# Shaping a nanobody against a Kocuria DUF4333 protein

How does a binder cover exposed, greasy β-strands while satisfying the charged side chains and loop backbone around them? That is the problem posed by this site on a DUF4333 domain-containing protein from Kocuria.

Target sequence: MVGAALGAALLTGAWAGPAHADGNGRADVVHGTTVHLKDAPMDRVTKKLADLCGGRASSYAAKARKADSTGKIVIVCTRDGETVYVRP

Starting nanobody: EVQLVESGGGLVQPGGSLTLSCAASGFTFSDSTMAWYRQAPGKKRELVAGVLTDGITDYMDSVKGRFTISRDNAKNSVYLQMNSLRAEDTAVYYCAALRLDSRGRTYEYWGQGTLVTVSS

This is the structural model for those sequences.
């Protein structure tokens, strides 16, 4: 067994990015208490955000990626008085 | 007990400025996405500005360039600097927090609001 390979896999692979419990480029889209998408890929997430919030799906790519990369909720818009957000 | 307490509202003339503050307690502030919402009489509540845990901000179009949201994790506080105020900014302003727990559940917390009146 090669101790360097094991050590490298355990120690040098500790990136700040995967410290979050993100979904590997997947997320939920939620409007108020209604889950519109559950664990969906980014292309579906951005299209749903455009459906709910208006505009083009491409306009939401950065926010969707931000939720994925940070593991935190990203608020996108308000629709009918309720928050639309991405949940990683 | 979770509390979000807004302050700084009041009467101001058009073109004036106000700073709203929101003091948070009872939850892990640094893990929460913070936002300001407003509700004018007869209207539905609307998102004004949001700030992520890492400080990235976003604004509704009508307030861009006039309002600035910020957070101070050391003081468990979020702020809204409002400049170039207009009559249409008259509303009750609410501080809100959206937090995700370790099980993936969303918690949404709201303050009681602070009134901003813009009138000549």
């Amino acid at each position: 067994m090669v101790g360097a390979a094991l050590g490298a896999a355990l120690l040098t692979g500790a990136w700040a990015g995967p410290a979050h419990a993100d979904g590997n480029g997947r997320a939920d889209v939620v409007h108020g208490t209604t889950v519109h998408l559950k664990d969906a890929p980014m292309d579906r997430v951005t299209k749903k955000l455009a459906d709910l919030c208006g505009g083009r799906a491409s306009s939401y790519a950065a926010k969707a990626r931000k939720a994925d990369s940070t593991g935190k909720i990203v608020i996108v818009c308000t629709r009918d008085g309720e928050t639309v957000y991405v949940r990683p | 007990e979770v509390q979000l307490v807004e302050s700084g509202g009041g009467l101001v003339q058009p073109g004036g400025s106000l700073t709203l503050s929101c003091a948070a307690s009872g939850f892990t502030f640094s893990d929460s996405t913070m936002a300001w919402y407003r509700q004018a009489p007869g209207k539905k509540r609307e998102l004004v500005a949001g700030v992520l845990t890492d400080g990235i901000t976003d604004y509704m179009d009508s307030v861009k360039g006039r309002f600035t949201i910020s957070r101070d994790n050391a003081k468990n506080s979020v702020y809204l600097q409002m400049n170039s105020l207009r009559a249409e900014d008259t509303a009750v302003y609410y501080c809100a927090a959206l937090r995700l727990d370790s099980r993936g559940r969303t918690y949404e917390y709201w303050g009681q609001g602070t009134l901003v009146t813009v009138s000549s």

All structures and outcomes here come from comparing computer predictions, with nothing measured. Numbering is sequential along each chain, not an antibody scheme. Substitutions are always in the binder, and carry forward only when a variant beats the running best.

## D58W/L100I

What's the binding verdict on D58W/L100I? Unfavorable: much weaker predicted binding. In the starting design, D58 in CDR2 forms a salt bridge with target K63, while L100 in CDR3 rests against target I73, R87 and P88. The variant cannot be placed reliably, so either the lost charge or the altered branching could be responsible.

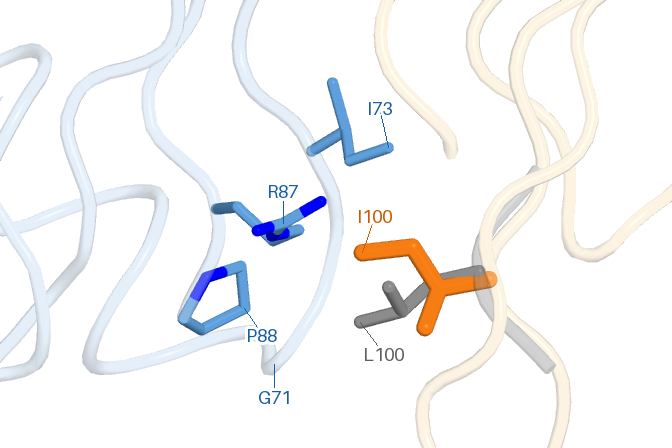
L100I overlaid on the earlier pose near target I73, R87 and P88, with the old side chain gray, the new orange and target residues blue. These views use one predicted model apiece and draw its polar contacts as dashes; some don't hold up in repeat predictions, and the text doesn't count them.

## T33D/T106G

Does T33D/T106G hurt or help? It is predicted to hurt badly. Binder T33 hydrogen-bonds to the backbone of target I73 and touches I75. Binder T106 lies against target I73 and Y85 and hydrogen-bonds to Y85 and R87. Threonine suits such mixed surroundings, whereas aspartate may bury a charge and glycine offers no side chain.

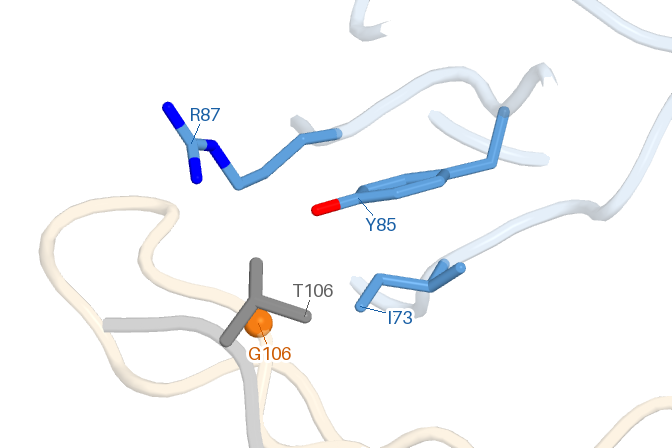
T106G on the earlier pose, beside target I73, Y85 and R87.

## T33I/D58W/L100Q

Would T33I/D58W/L100Q be preferred over the running best? No, the reference is expected to bind far better. The binder loses T33's hydroxyl and D58's charge, and puts a polar amide where leucine met target I73. No dependable complex emerges to separate these possible costs.

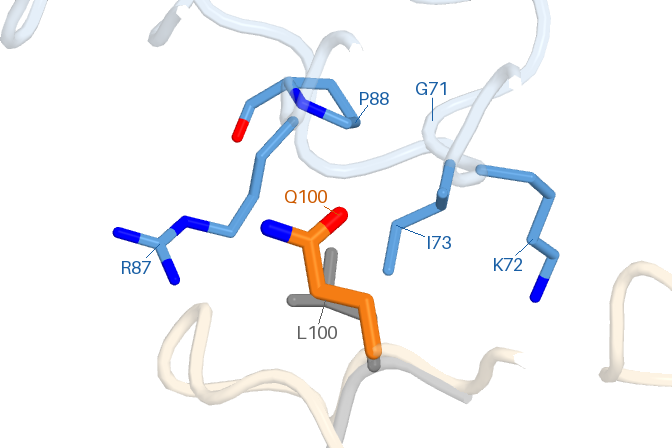
L100Q on the earlier pose, near target I73, R87 and P88.

## D31S/L98I/R99K

How does D31S/L98I/R99K fare? Poorly, with far weaker computed binding. Binder D31 pairs with target K72, L98 nestles among target I73, I75 and Y85, and R99 only grazes I73. The new arrangement is uncertain, but a missing salt bridge and reshaped packing are plausible causes.

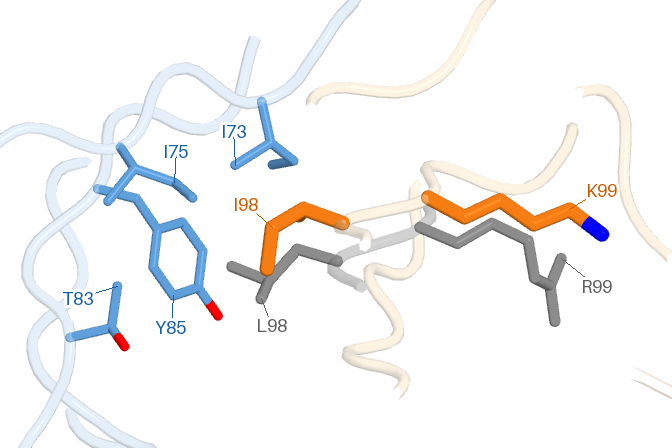
L98I/R99K with target I73, I75, T83 and Y85.

## A35F/E108H

Is A35F/E108H a help or a hindrance? A severe hindrance, by prediction. Binder A35 just reaches target I75, and E108 just reaches target T83. Such faint contacts do not explain the loss, although phenylalanine may be too large for alanine's space.

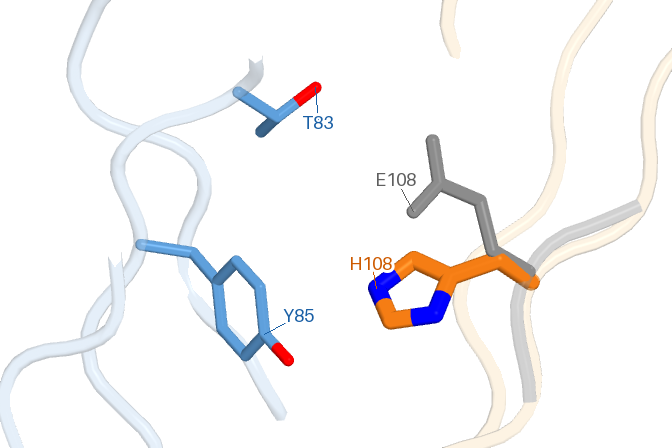
E108H on the earlier pose, beside target T83 and Y85.

## D58W/L98W/T106F

Should we choose D58W/L98W/T106F over the running best? No, its modelled binding is far worse, with no trustworthy placement. Aromatic rings replace the aspartate paired with target K63, the leucine over target I75 and the threonine bonded to target Y85 and R87. Lost polar contacts or crowding could contribute, and we cannot blame any one substitution.

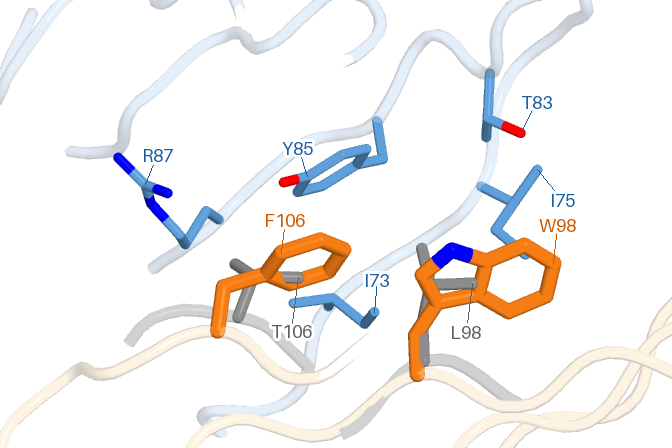
T106F and L98W with target I73, I75, T83, Y85 and R87.

## T53N/R99L

What's the verdict on T53N/R99L? Favorable: stronger predicted binding, making this the running best. Binder N53 leans on target K72 as threonine did, and L99 skims target I73 as arginine did. The contacts do not explain the gain, though shedding positive charge near a lysine-bearing surface might help.

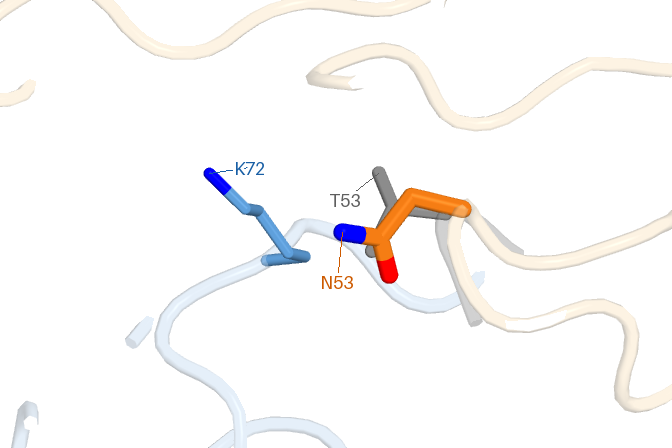
T53N beside target K72.

## L52W/D58W

Does L52W/D58W help or hurt? It hurts greatly in the prediction, leaving no convincing complex. Binder L52 fits against target K66 and V74, and D58 pairs with target K63. Tryptophans may overfill this region where helix meets strand, and neither replaces the negative charge.

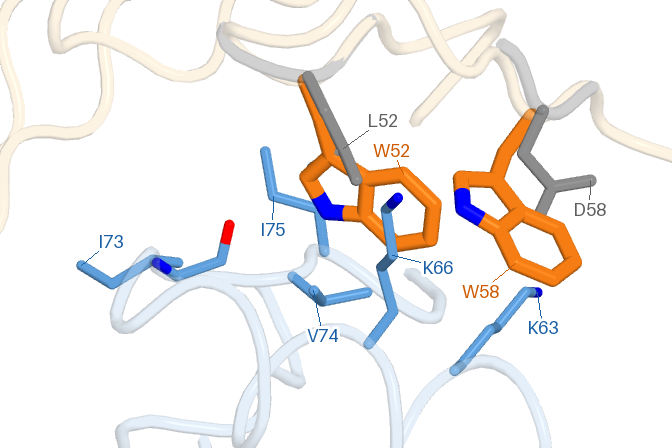
L52W/D58W on the earlier pose, near target K63, K66 and V74.

## D31I/D58I/G104K

Would D31I/D58I/G104K displace the running best? No, it is predicted to bind much more weakly. The acidic partners of target K72 and K63 disappear, and lysine replaces a glycine that brushes target R87. The geometry is unresolved, but a more positive binder probably suits these basic residues poorly.

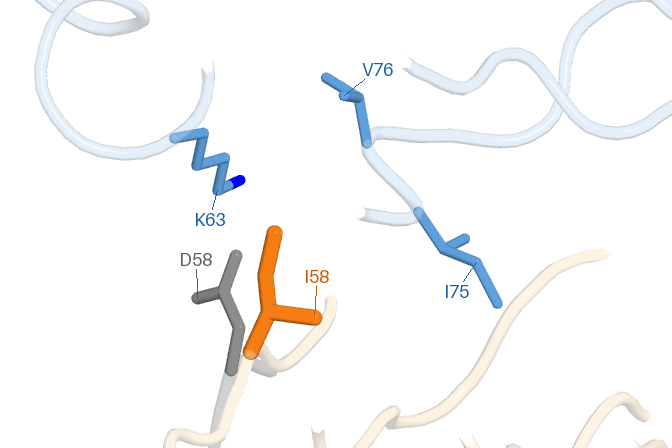
D58I on the earlier pose, near target K63, I75 and V76.

## T33V/I56T/L100V

Where does T33V/I56T/L100V leave binding? Far weaker, as computed, and without a reliable pose. V33 keeps threonine's shape but lacks a hydroxyl to offer the backbone of target I73. That is a reasonable suspect, yet the variant also alters I56, at the fringe of target K66, and shortens L100 against target I73, R87 and P88.

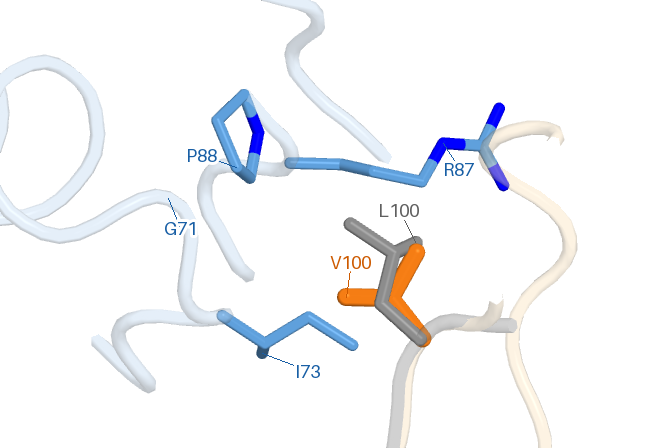
L100V on the earlier pose, near target I73, R87 and P88.

## D54Y/L98W/G104H

Does D54Y/L98W/G104H hurt or help? It helps predicted binding and becomes the running best. Where L98 covered target I73, I75 and Y85, W98 covers I75, T83 and Y85, so its broad ring may suit the strand surface.

Binder D54 is by now only marginally in contact with target K66, and Y54 finds no lasting partner. H104 lightly meets target R87 and P88. In the framework, K44 gains packing with target G81 as R45 loses its hydrogen bond there. Credit belongs to the combination.

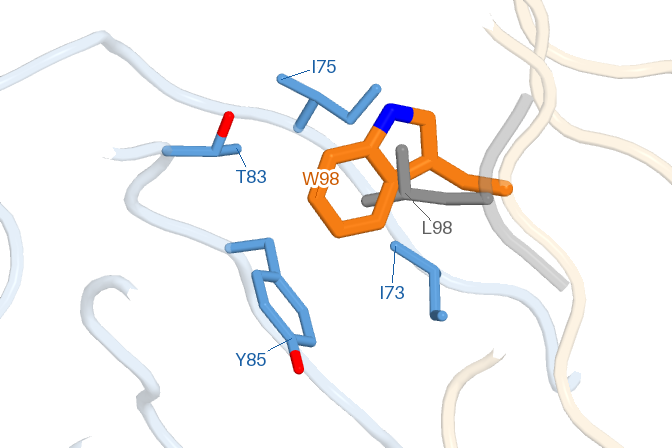
L98W with target I73, I75, T83 and Y85.

## Y54D/L100V

Would Y54D/L100V be preferred for engaging the target? Yes, it is predicted to bind better and is carried forward. D54 restores the salt bridge to target K66. V100 retains leucine's packing partners and adds target A19, through both packing and a hydrogen bond between backbones.

The binder also shifts: D101 meets target W15, and S102 hydrogen-bonds to the backbone of target A16 and G17, while I56 leaves target K66. The shorter valine may let CDR3 approach this loop. Its earlier appearance in a losing variant involved different companions and a different background.

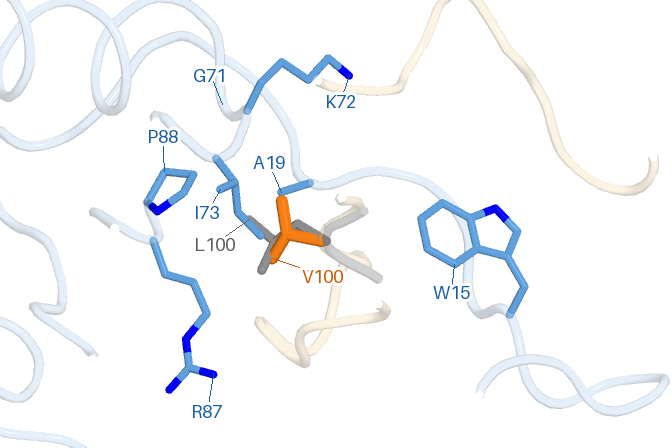
L100V with the old binder overlaid on the new pose, near target W15, A19, I73, R87 and P88.

## T106Y/Y109K

What's the binding verdict on T106Y/Y109K? Unfavorable: a large predicted loss, with no settled placement. Tyrosine keeps a hydroxyl, but probably holds it too far out to reproduce T106's bonds to target Y85 and R87. Y109K also removes the ring that rests on target A9.

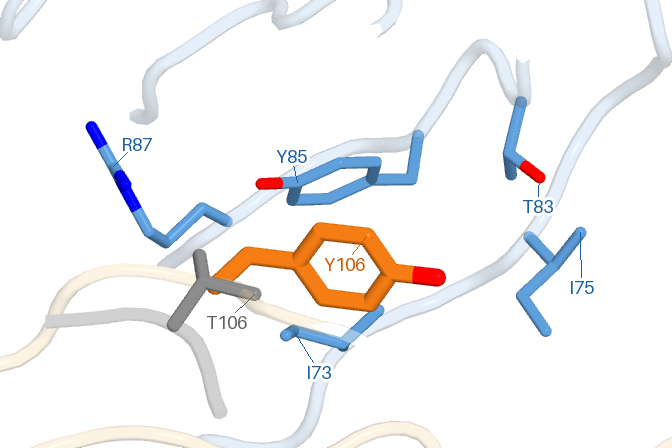
T106Y on the earlier pose, near target I73, Y85 and R87.

## D58Y/V100L

Does D58Y/V100L strengthen or weaken binding? It weakens modelled binding. Y58 still touches target K63 but cannot form a salt bridge. L100 keeps target I73, R87 and P88 but loses A19, and as the binder moves, D101 and S102 release target W15, A16 and G17. This fits the idea that valine makes room for the loop.

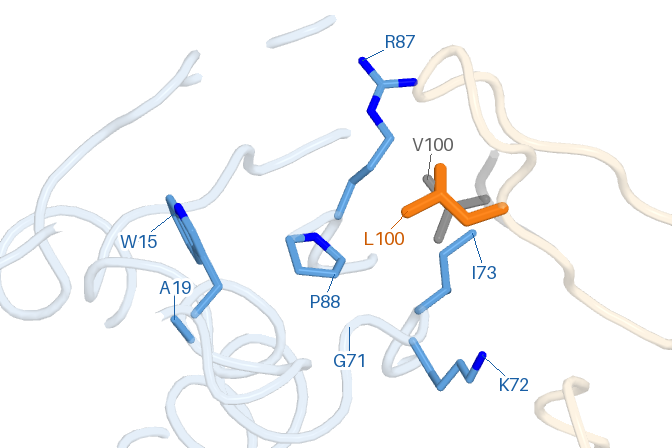
V100L with target W15, A19, I73, R87 and P88.

## V100Y/H104G/T106G

Would we take V100Y/H104G/T106G over the running best? No, the reference is computed to bind far better. In that reference, H104 hydrogen-bonds to target R87 and P88, and T106 to target Y85 and R87. Glycines may loosen CDR3 and tyrosine may crowd target A19, though the variant's structure is too uncertain to tell.

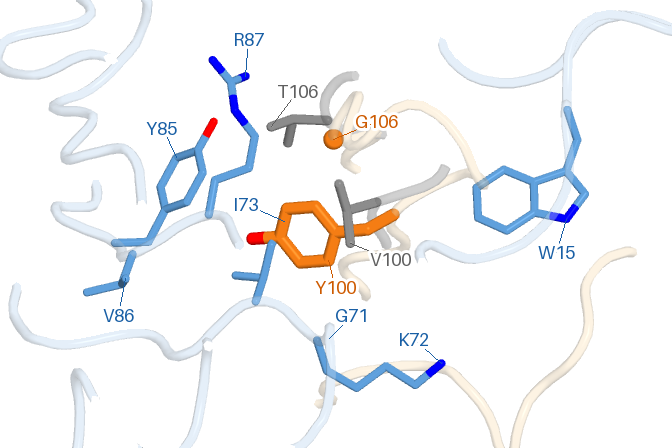
V100Y/T106G on the earlier pose, near target W15, I73, Y85 and R87.

## W98L/V100L/H104R

How does W98L/V100L/H104R fare? Unfavorably, with weaker expected binding. L98 holds target I73 and I75 but gives up T83 and Y85. R104 keeps the bond to target P88 but not to R87. With L100, the binder again shifts and sheds contacts with the target's W15 to A19 loop, and renewed packing of I56 against target K66 apparently cannot compensate.

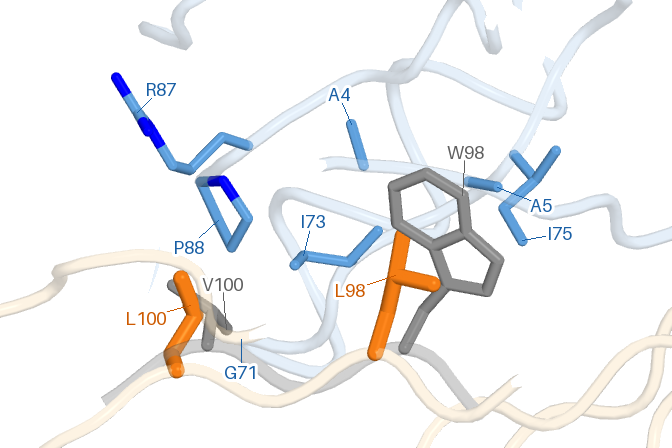
V100L and W98L with target I73, I75, R87 and P88.

## L99R/H104G

Does L99R/H104G hurt or help? It sharply hurts predicted binding. L99 now lies against target W15, and H104 bonds to target R87 and P88, whereas neither original residue keeps a stable contact when restored. The binder moves, breaking K44's salt bridge to target D80, V100's bond to target A19 and D101's packing with W15. Positions that began as peripheral now appear to support the interface.

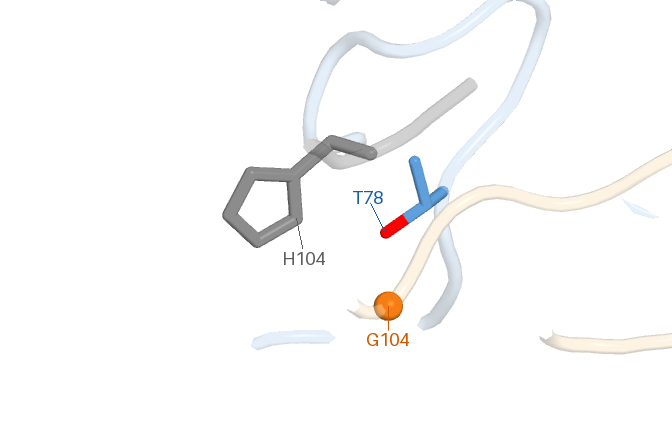
H104G with the old binder overlaid on the new pose, and target T78 shown.

## D101Y/T106V/Y107V

Would D101Y/T106V/Y107V be preferred over the running best? No, its predicted binding is far worse. Binder positions 101 and 107 both let go of target W15, and 101 also leaves A16. V106 still packs but loses the hydrogen bonds to target Y85 and R87. In the shifted complex, I56 gains target K66, while V100 loses its bond to target A19 and its packing with R87 and P88. Both the missing hydroxyl and the lost loop contacts may matter.

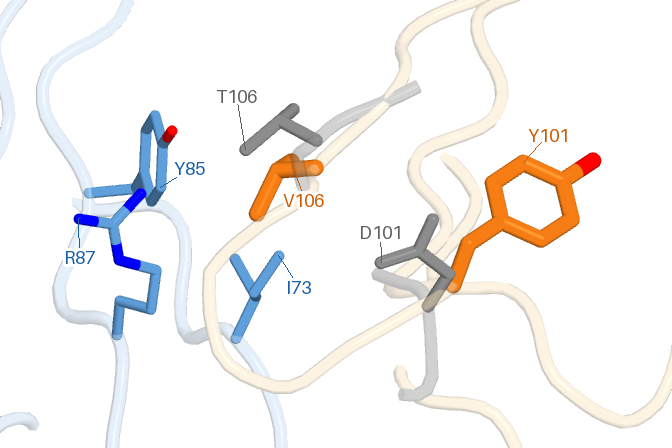
T106V and D101Y with the old binder overlaid on the new pose, and target I73, Y85 and R87 shown.

## What this target wants

The overall best design carries T53N/L98W/R99L/L100V/G104H and is predicted to bind far better than the start, with a confidently modelled interface.

Final sequence: EVQLVESGGGLVQPGGSLTLSCAASGFTFSDSTMAWYRQAPGKKRELVAGVLNDGITDYMDSVKGRFTISRDNAKNSVYLQMNSLRAEDTAVYYCAAWLVDSRHRTYEYWGQGTLVTVSS

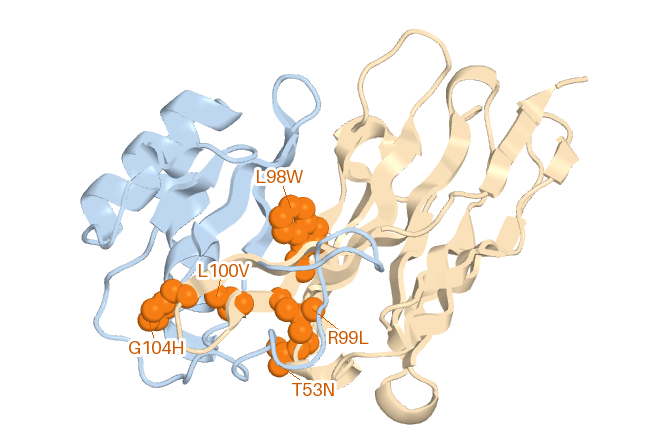
The whole final complex, with the target pale blue, the binder pale orange and side chains that differ from the start as orange spheres.

The predictions favor hydrophobic cover for the target's strands, supplied by binder L47, L52 and a broad ring at 98. Alongside it they favor small hydroxyl-bearing residues, T33 and T106, that both pack and hydrogen-bond. Around the edge, binder D31, D54 and D58 complement target K72, K66 and K63 respectively.

In CDR3, they favor a compact valine at 100, histidine at 104 near target R87 and P88, and L99, D101 and Y107 gathered around target W15, with S102 bonding to the neighboring backbone.

They disfavor variants that strip the acids at 31 or 58, replace either interface threonine, or put larger residues at 100. Because every variant combines substitutions, these preferences are inferences about residues working together.